# Minibinder variants against a Clp protease N-terminal domain-containing protein

The binder covered a surface of helices and adjoining loops on a Clp protease N-terminal domain-containing protein from Betaproteobacteria. Leucine, isoleucine and valine side chains formed a nonpolar patch there, bordered by charged and polar residues.

Target sequence: MSVSLKSLIERLTPAARQALEQAANRALGRTHFEVEIEHVLLALLDQQDNAAQAALLALGIPADTLGRELDAAQDSFRTGNTRNPVLSAWLPRWLEKARLLASMEHSEADISTLDLLLALWHDDALRNAVQSSSRSLAAQGRYGGAARRLSRAAPPRRRRQCIACRPPGTGRRRHGT

Starting minibinder, 78 residues: MLSSSKLKKLAKRFYRLLSRVFENDEDDEQGLLVYIRFLTFLDNGGSEEKYKNVKKFLRRFEEQYREEYGDKDFFEEE

Co-folded model of the target and the binder:
């Protein structure tokens, strides 16, 4: 029994969905055959809200080093495609794992940028799939539990404008609102 | 922002395309890419800047679909 990839895409936040679109543009511009995890990670790193960069900093992963590793991997992908790229088979697995992580907050929570990043450490196959492209991601996979705790404590958006307002105990609501 | 008439025509075309593609295979990889672009277009309020790119992508997808599946009447209203 398979999970619908269409339904997973519908559950992405607008930022995560925009990253997938930009990843497709990256693959198309380079005549690649598939939209790969590496394209999506590079698109996330390029986003103006810097959510992915902030999460990587909190986890001790140097974003500039990761970006260079992923750029190099992207440059090694097979070229010569004259058609639109297709989604890599790794993307459905990645989205499904991220959906599972998002559901830990609420059963109907959207899949965020942070859920996508955390999923790479929570699944051995995903981690192995990116291991040849990024030593930075592979080396930090054993701290997935710490990254999960950071996800629960640190809200991704800054709406309060309060410099000192990083609540130390911001957790999920128990009632599911 | 696109006019209401242009947005309605685009939405109808997307619905017809995606309904047919996903009836055959809900996880059709090319159809999912079309779907991602449409949802992102809607997230941005149907902007004029995105409209041209979305139309171009749809025409390319239609050509590929006809070549692979032989459905020559898929977009006869176009």

The binder's second helix laid Leu32, Leu33 and Ile36 on this patch, while its third helix reached the target loop at Arg83 and Asn84. All structures and binding effects described here were computed by a predictive model, not measured. Each variant was built on and compared with the reference, meaning the best design up to that point.

## Q30T + Y35F

In helix 2, binder Gln30 hydrogen-bonded to the backbone of target Asn84 and lay against Val86. Binder Tyr35 rested on target Lys6 and Glu10, hydrogen-bonding to the latter. With threonine and phenylalanine in their places, the variant was a poorer predicted binder. It could not be placed reliably on the target, and the loss of either hydrogen bond may have contributed.

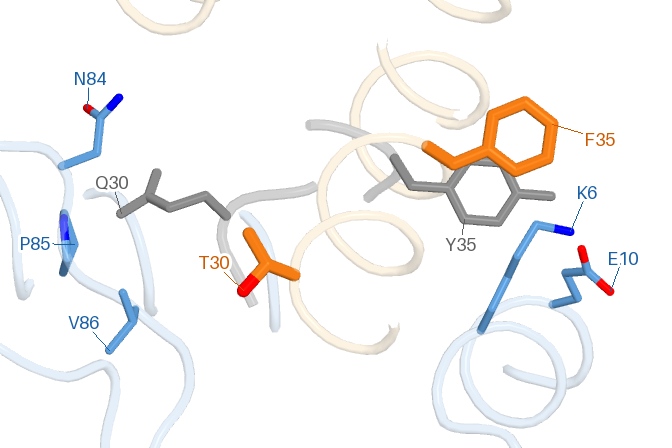
Y35F and Q30T are overlaid on the reference pose near target Lys6, Glu10 and Asn84 to Val86, with old side chains gray, new ones orange and target residues blue. Only one of the repeated predictions is pictured each time, with dashes for its possible hydrogen bonds; some don't hold up in repeat predictions, and the text doesn't count them.

## E26Y + Y35W

Tyrosine replaced binder Glu26, a loop residue that grazed target Ser4 and Lys6, and tryptophan replaced Tyr35 beside target Lys6 and Glu10. Predicted affinity decreased, and the binding mode was uncertain. The larger indole may have fitted poorly, although its effect was not separated from the loop mutation.

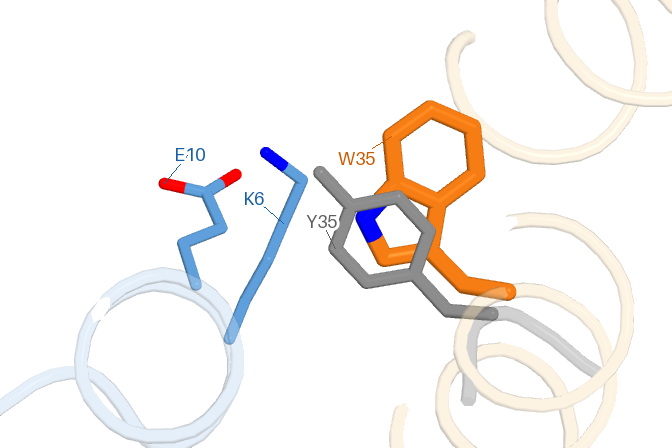
Y35W is overlaid on the reference pose beside target Lys6 and Glu10.

## E29K + Y35R + E68L

Binder Glu29 touched target Val86, Tyr35 met target Lys6 and Glu10, and Glu68 in helix 3 had no consistent partner. The triple variant was predicted to bind more weakly. No dependable complex emerged. Arginine could in principle pair with target Glu10, but it also brought positive charge toward Lys6 and removed an aromatic ring.

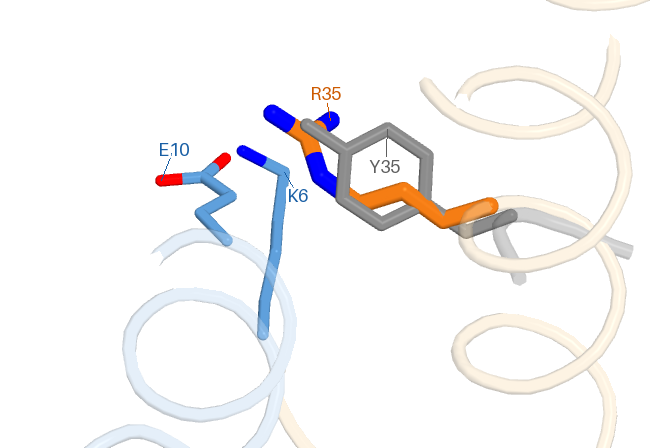
Y35R is shown on the reference pose with target Lys6 and Glu10.

## L17F

Binder Leu17, in helix 1, had no persistent contact with the target and was changed to phenylalanine. Predicted affinity increased greatly, and this variant became the reference.

Phe17 made no steady target contact either. Elsewhere, binder Glu29 gained a hydrogen bond to the backbone of target Leu87, and binder Gln30 traded its bond to the target Asn84 backbone for bonds to that side chain and the Pro85 backbone. The larger ring may have improved the binder's internal packing and so adjusted how helix 2 was presented.

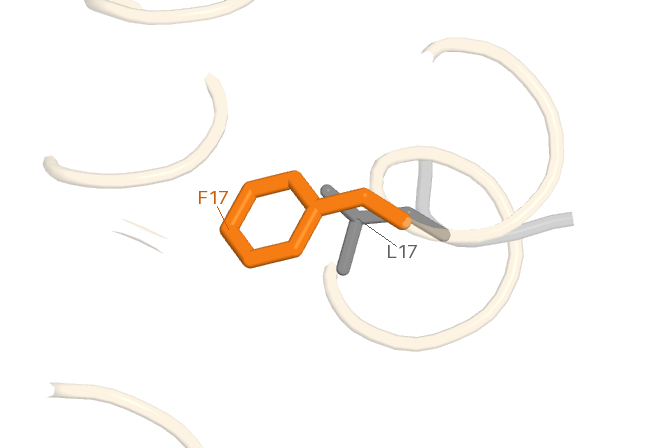
L17F is shown within the binder, with no target residue near enough to draw.

## Q64S

Binder Gln64, in helix 3, lay against target Arg83 and Asn84 and hydrogen-bonded to both the backbone and side chain of Asn84. Shortening it to serine gave a poorer predicted binder. Ser64 kept only the side-chain bond, and binder Glu29 and Gln30 lost their bonds to the target backbone. Although binder Thr40 gained a bond to target Glu21, this reference apparently relied on glutamine's reach to hold the loop.

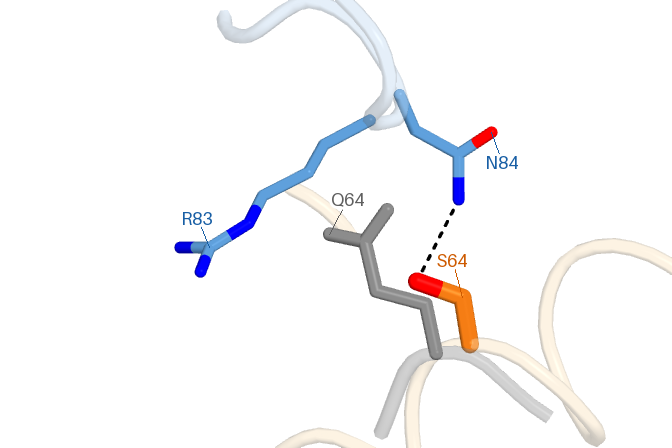
Q64S is shown beside target Arg83 and Asn84.

## F57Y + E68L

Both mutations fell in helix 3, where binder Phe57 touched target Leu28 and Glu68 now formed a salt bridge with target Arg83. The variant was predicted to bind much more weakly and had no trustworthy placement. Leucine could not keep the salt bridge, and tyrosine added a hydroxyl at a nonpolar contact, so either could have been responsible.

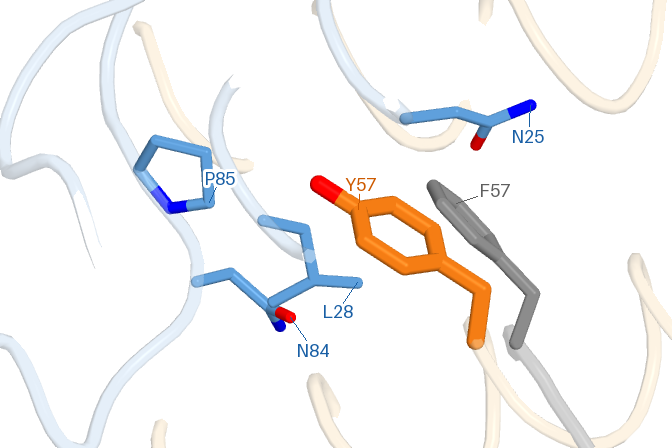
F57Y is shown among target Asn25, Leu28, Asn84 and Pro85.

## Y35D + T40Q

Aspartate replaced binder Tyr35, the partner of target Lys6 and Glu10, and glutamine replaced Thr40, which sat against target Gln18 and Glu21. Predicted affinity decreased sharply. The new contacts could not be established, but a carboxylate near target Glu10 may have been repelled, and glutamine may have crowded the facing helix.

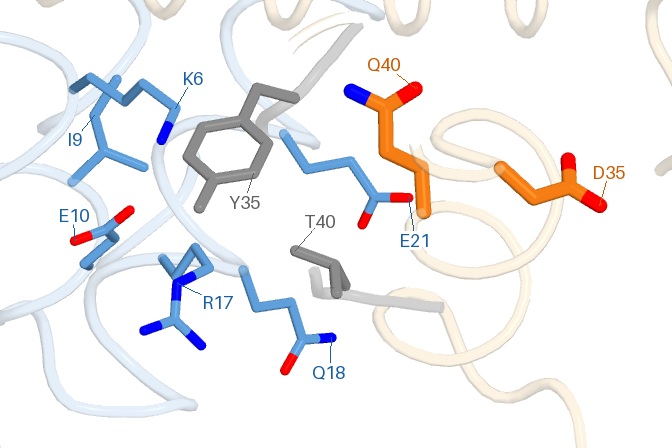
T40Q and Y35D are overlaid on the reference pose with target Lys6, Ile9, Glu10, Arg17, Gln18 and Glu21.

## E29P

Binder Glu29, near the start of helix 2, hydrogen-bonded to the backbone of target Leu87. Proline left predicted affinity essentially unchanged, and the reference was kept. Pro29 leaned on target Val86 instead. Proline is often tolerated in a helix's first turn, and the nonpolar contact may have offset the lost bond.

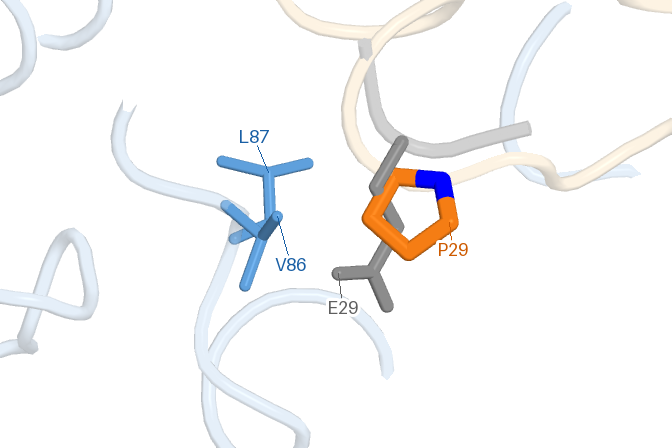
E29P is shown next to target Val86 and Leu87.

## D27F + T40I

Binder Asp27, in the loop before helix 2, brushed target Ser4, Leu5 and Lys6, while Thr40 met target Gln18 and Glu21. Making both hydrophobic produced a far poorer predicted binder with no well-defined binding mode. Both sites had polar neighbors, which may have suited the larger nonpolar groups badly.

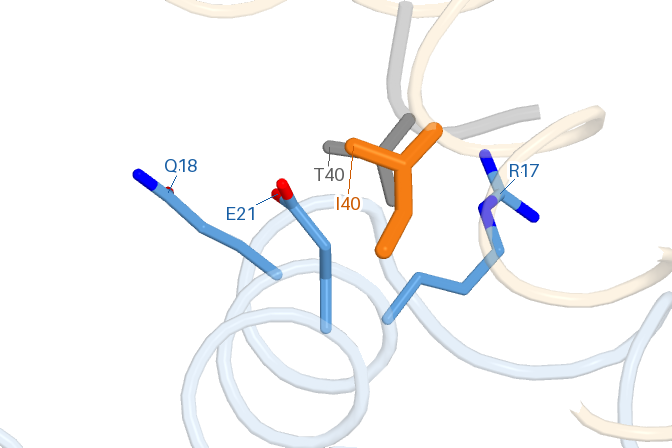
T40I is shown with target Arg17, Gln18 and Glu21.

## Y35H + D43E + F61A

Binder Tyr35 contacted target Lys6 and Glu10, Asp43 touched target Pro14 and paired with Arg17, and Phe61 in helix 3 rested on target Asn84. With all three mutated, predicted affinity decreased greatly.

His35 and Glu43 preserved their predecessors' contacts, but Ala61 scarcely reached target Asn84, and binder Phe57 came away from target Leu28. Removing the Phe61 ring may have unsettled helix 3, though that mutation was not tested alone.

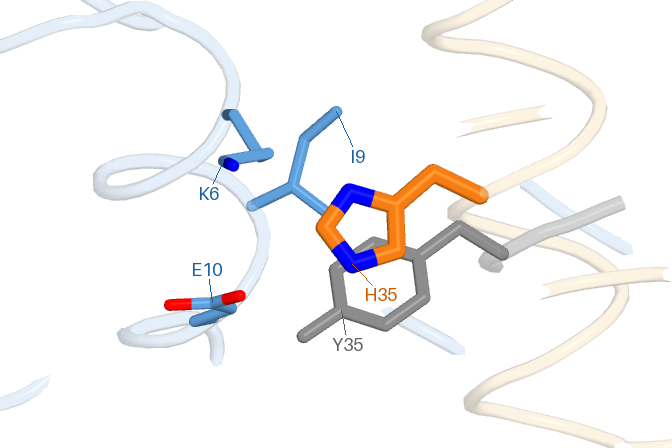
Y35H is shown against target Lys6, Ile9 and Glu10.

## F22R + Q30M + E68D

Binder Phe22, in helix 1, lay on target Lys6. Binder Gln30 hydrogen-bonded to target Asn84 and Pro85, and Glu68 paired with target Arg83. The variant was predicted to bind more weakly. Asp68 retained the salt bridge, whereas neither Arg22 nor Met30 held a steady contact, making those two the likelier causes.

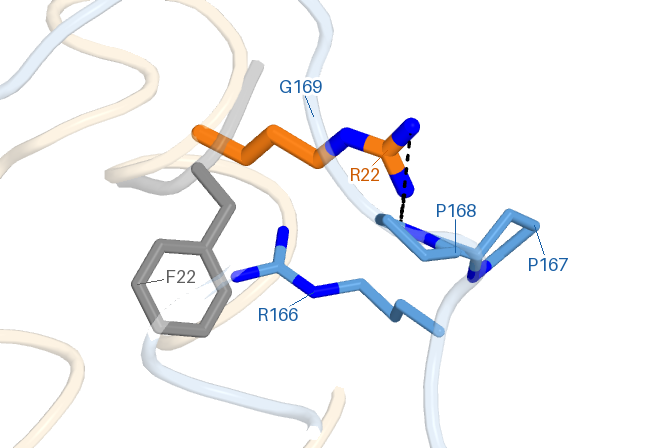
F22R is shown with target Arg166, Pro167, Pro168 and Gly169, the old binder overlaid on the new pose.

## E26F + E68K

Phenylalanine replaced binder Glu26, which only skimmed target Ser4, and lysine replaced Glu68, the salt-bridge partner of target Arg83. The result was a much poorer predicted binder whose position was unresolved. Charge reversal opposite the arginine was a plausible cause, though the loop phenylalanine may also have mattered.

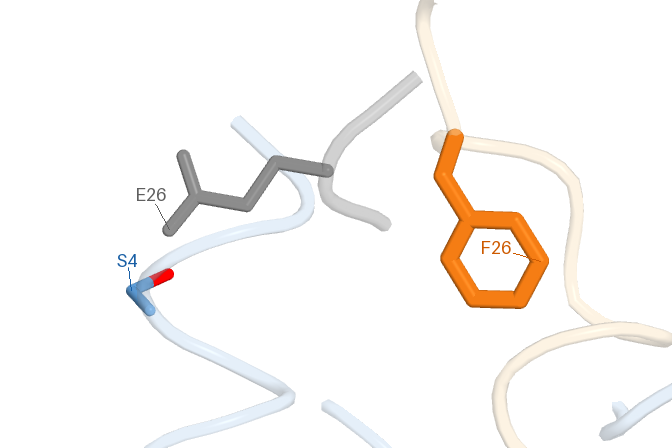
E26F is shown near target Ser4.

## D27Q + L33M + I36V

Binder Asp27 lightly touched target Ser4 to Lys6, Leu33 sat on target Pro85 and Leu87, and Ile36 fitted against target Ile9, Leu20 and Glu21. After these mutations, the design was predicted to bind far more weakly. No reliable complex was obtained. Reshaping two central nonpolar side chains together may have spoiled their fit.

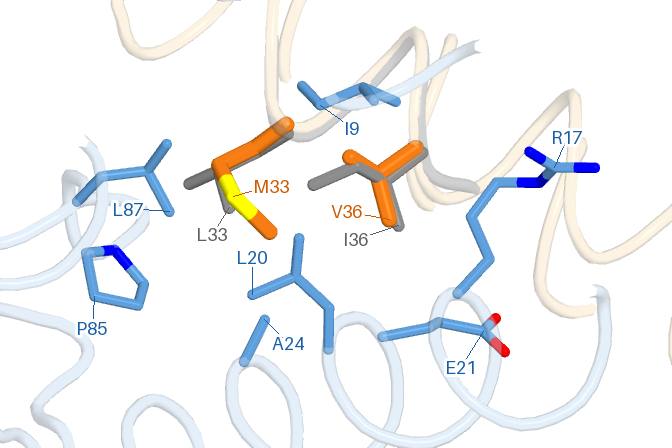
I36V and L33M are shown among target residues including Ile9, Leu20, Glu21, Pro85 and Leu87.

## I36V + E68N

Binder Ile36, against target Ile9, Leu20 and Glu21, became valine, and Glu68, paired with target Arg83, became asparagine. Predicted affinity decreased steeply. Val36 kept the same neighbors, while Asn68 hardly reached the arginine, and binder Glu29 and Gln30 lost their bonds to the target backbone. The missing salt bridge, looser packing by valine, or both could have accounted for the drop.

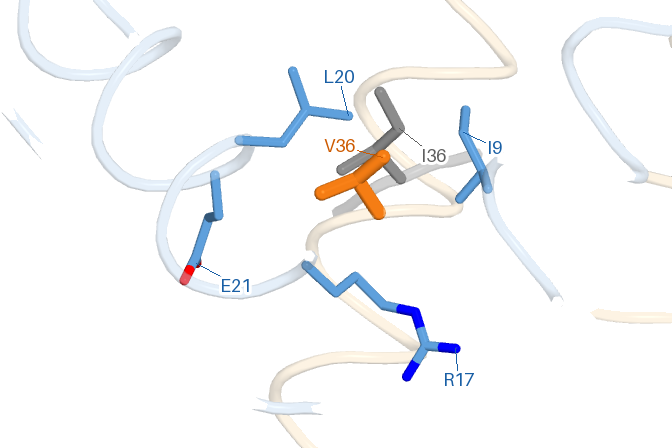
I36V is shown with target Ile9, Arg17, Leu20 and Glu21.

## I36M + D43R + F61P

Binder Ile36 occupied the patch at target Ile9 and Leu20, Asp43 paired with target Arg17, and Phe61 touched target Asn84. This combination was a far poorer predicted binder and could not be positioned with confidence. Each mutation carried a possible cost: a different shape in the nonpolar patch, arginine facing arginine, and proline within helix 3.

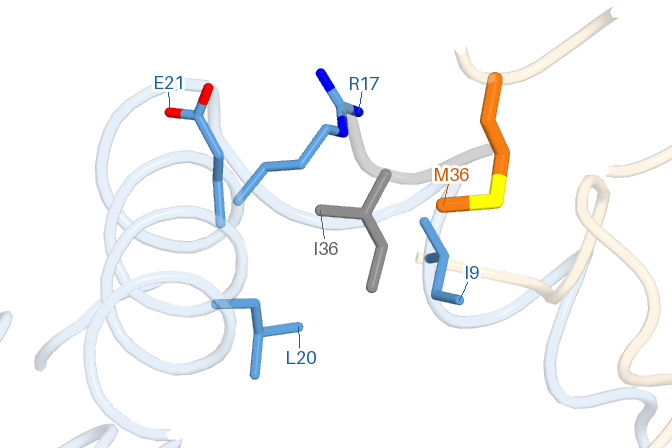
I36M is overlaid on the reference pose with target Ile9, Arg17, Leu20 and Glu21.

## R37P + D43E

In helix 2, binder Arg37 formed a salt bridge with target Glu21, and Asp43 formed one with target Arg17 while touching Pro14. The variant was predicted to bind more tightly and became the reference, with L17F retained.

Pro37 barely reached target Glu21, while Glu43 kept its contacts and added packing against target Arg17. Binder Glu26 and Asp27 gained contacts with target Ser4 as Glu29 and Gln30 lost their hydrogen bonds. Proline usually disturbs a helix, but here it may have helped reseat helix 2. Neither mutation was tested alone.

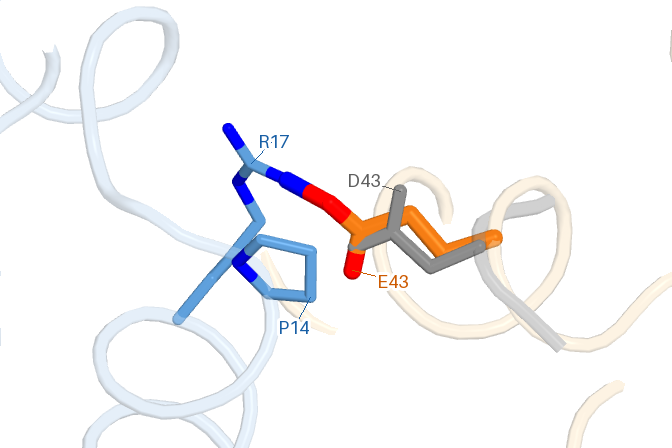
D43E is shown beside target Pro14 and Arg17.

## L33V + Q64S

Binder Leu33 spanned target Pro85, Val86 and Leu87, and Gln64 by now touched only target Arg83. Shortening both made little difference to predicted affinity, so the reference stayed. Val33 contacted target Asn84 instead, and Ser64 still met Arg83. Serine was perhaps tolerated this time because Gln64 no longer had hydrogen bonds to the target to lose.

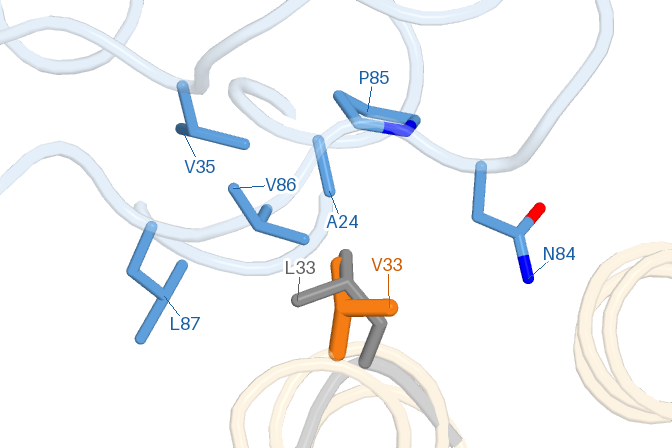
L33V is shown with target Ala24, Val35 and Asn84 to Leu87.

## E43D + Q64S + Y65N

Binder Glu43, against target Pro14 and Arg17, reverted to aspartate. In helix 3, serine replaced Gln64 beside target Arg83, and asparagine replaced Tyr65, which had no regular target contact. Predicted affinity increased, making this variant the reference.

Asp43 kept the salt bridge, Ser64 still touched target Arg83, and Asn65 found no steady partner. These contacts did not explain the gain, and no single mutation could be credited.

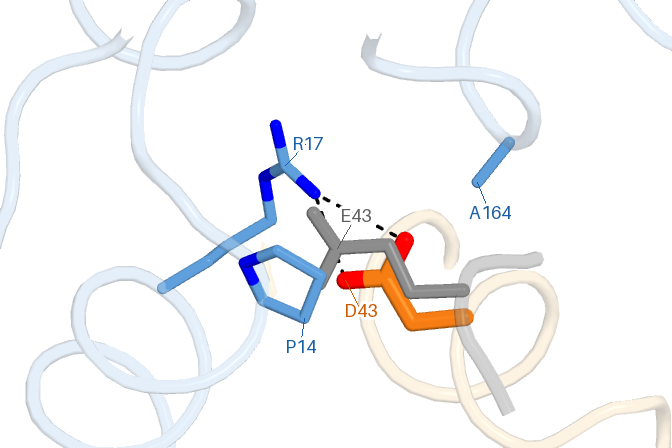
E43D is shown with target Pro14, Arg17 and Ala164, the old binder overlaid on the new pose.

## L17F + R37P + Q64S + Y65N

The best design overall carried these four net mutations. It was a far better predicted binder than the starting design, and its interface was modelled with confidence.

Final sequence: MLSSSKLKKLAKRFYRFLSRVFENDEDDEQGLLVYIPFLTFLDNGGSEEKYKNVKKFLRRFEESNREEYGDKDFFEEE

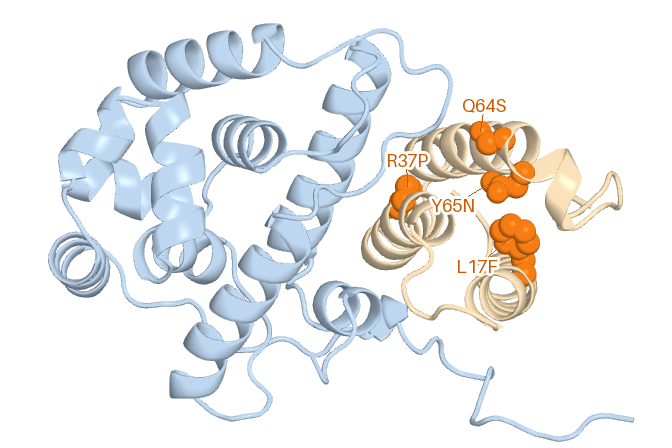
The whole final complex is shown with the target pale blue, the binder pale orange and side chains that differ from the start as orange spheres.

## What the predictions favored

The predictions favored an aliphatic center, with binder Leu32, Leu33 and Ile36 covering target Leu5, Ile9, Leu20 and Leu87. Aromatic residues flanked it: binder Phe22 on target Lys6, Tyr35 on target Lys6 and Glu10, and Phe57 on target Ala24 and Leu28. Behind the interface, phenylalanine at binder position 17 gave the only large gain traced to one mutation.

Around the edge, they favored polar partners: an acidic residue at binder position 43 for target Arg17, Thr40 for target Glu21, and Glu26 and Asp27 for target Ser4 to Lys6. In the final model, binder Lys50, Asn53 and Lys56 also engaged the area of target Glu21 and Asn25. Proline was accommodated at binder positions 29 and 37, while serine at 64 depended on its context.

The predictions argued against replacing binder Tyr35, Ile36, Thr40, Phe57 or Phe61, removing the negative charge at 68, or putting aromatics at 26 or 27. Every variant with such a mutation was a poorer predicted binder, but each also carried other mutations, so these cautions were firmer for the combinations than for any single position.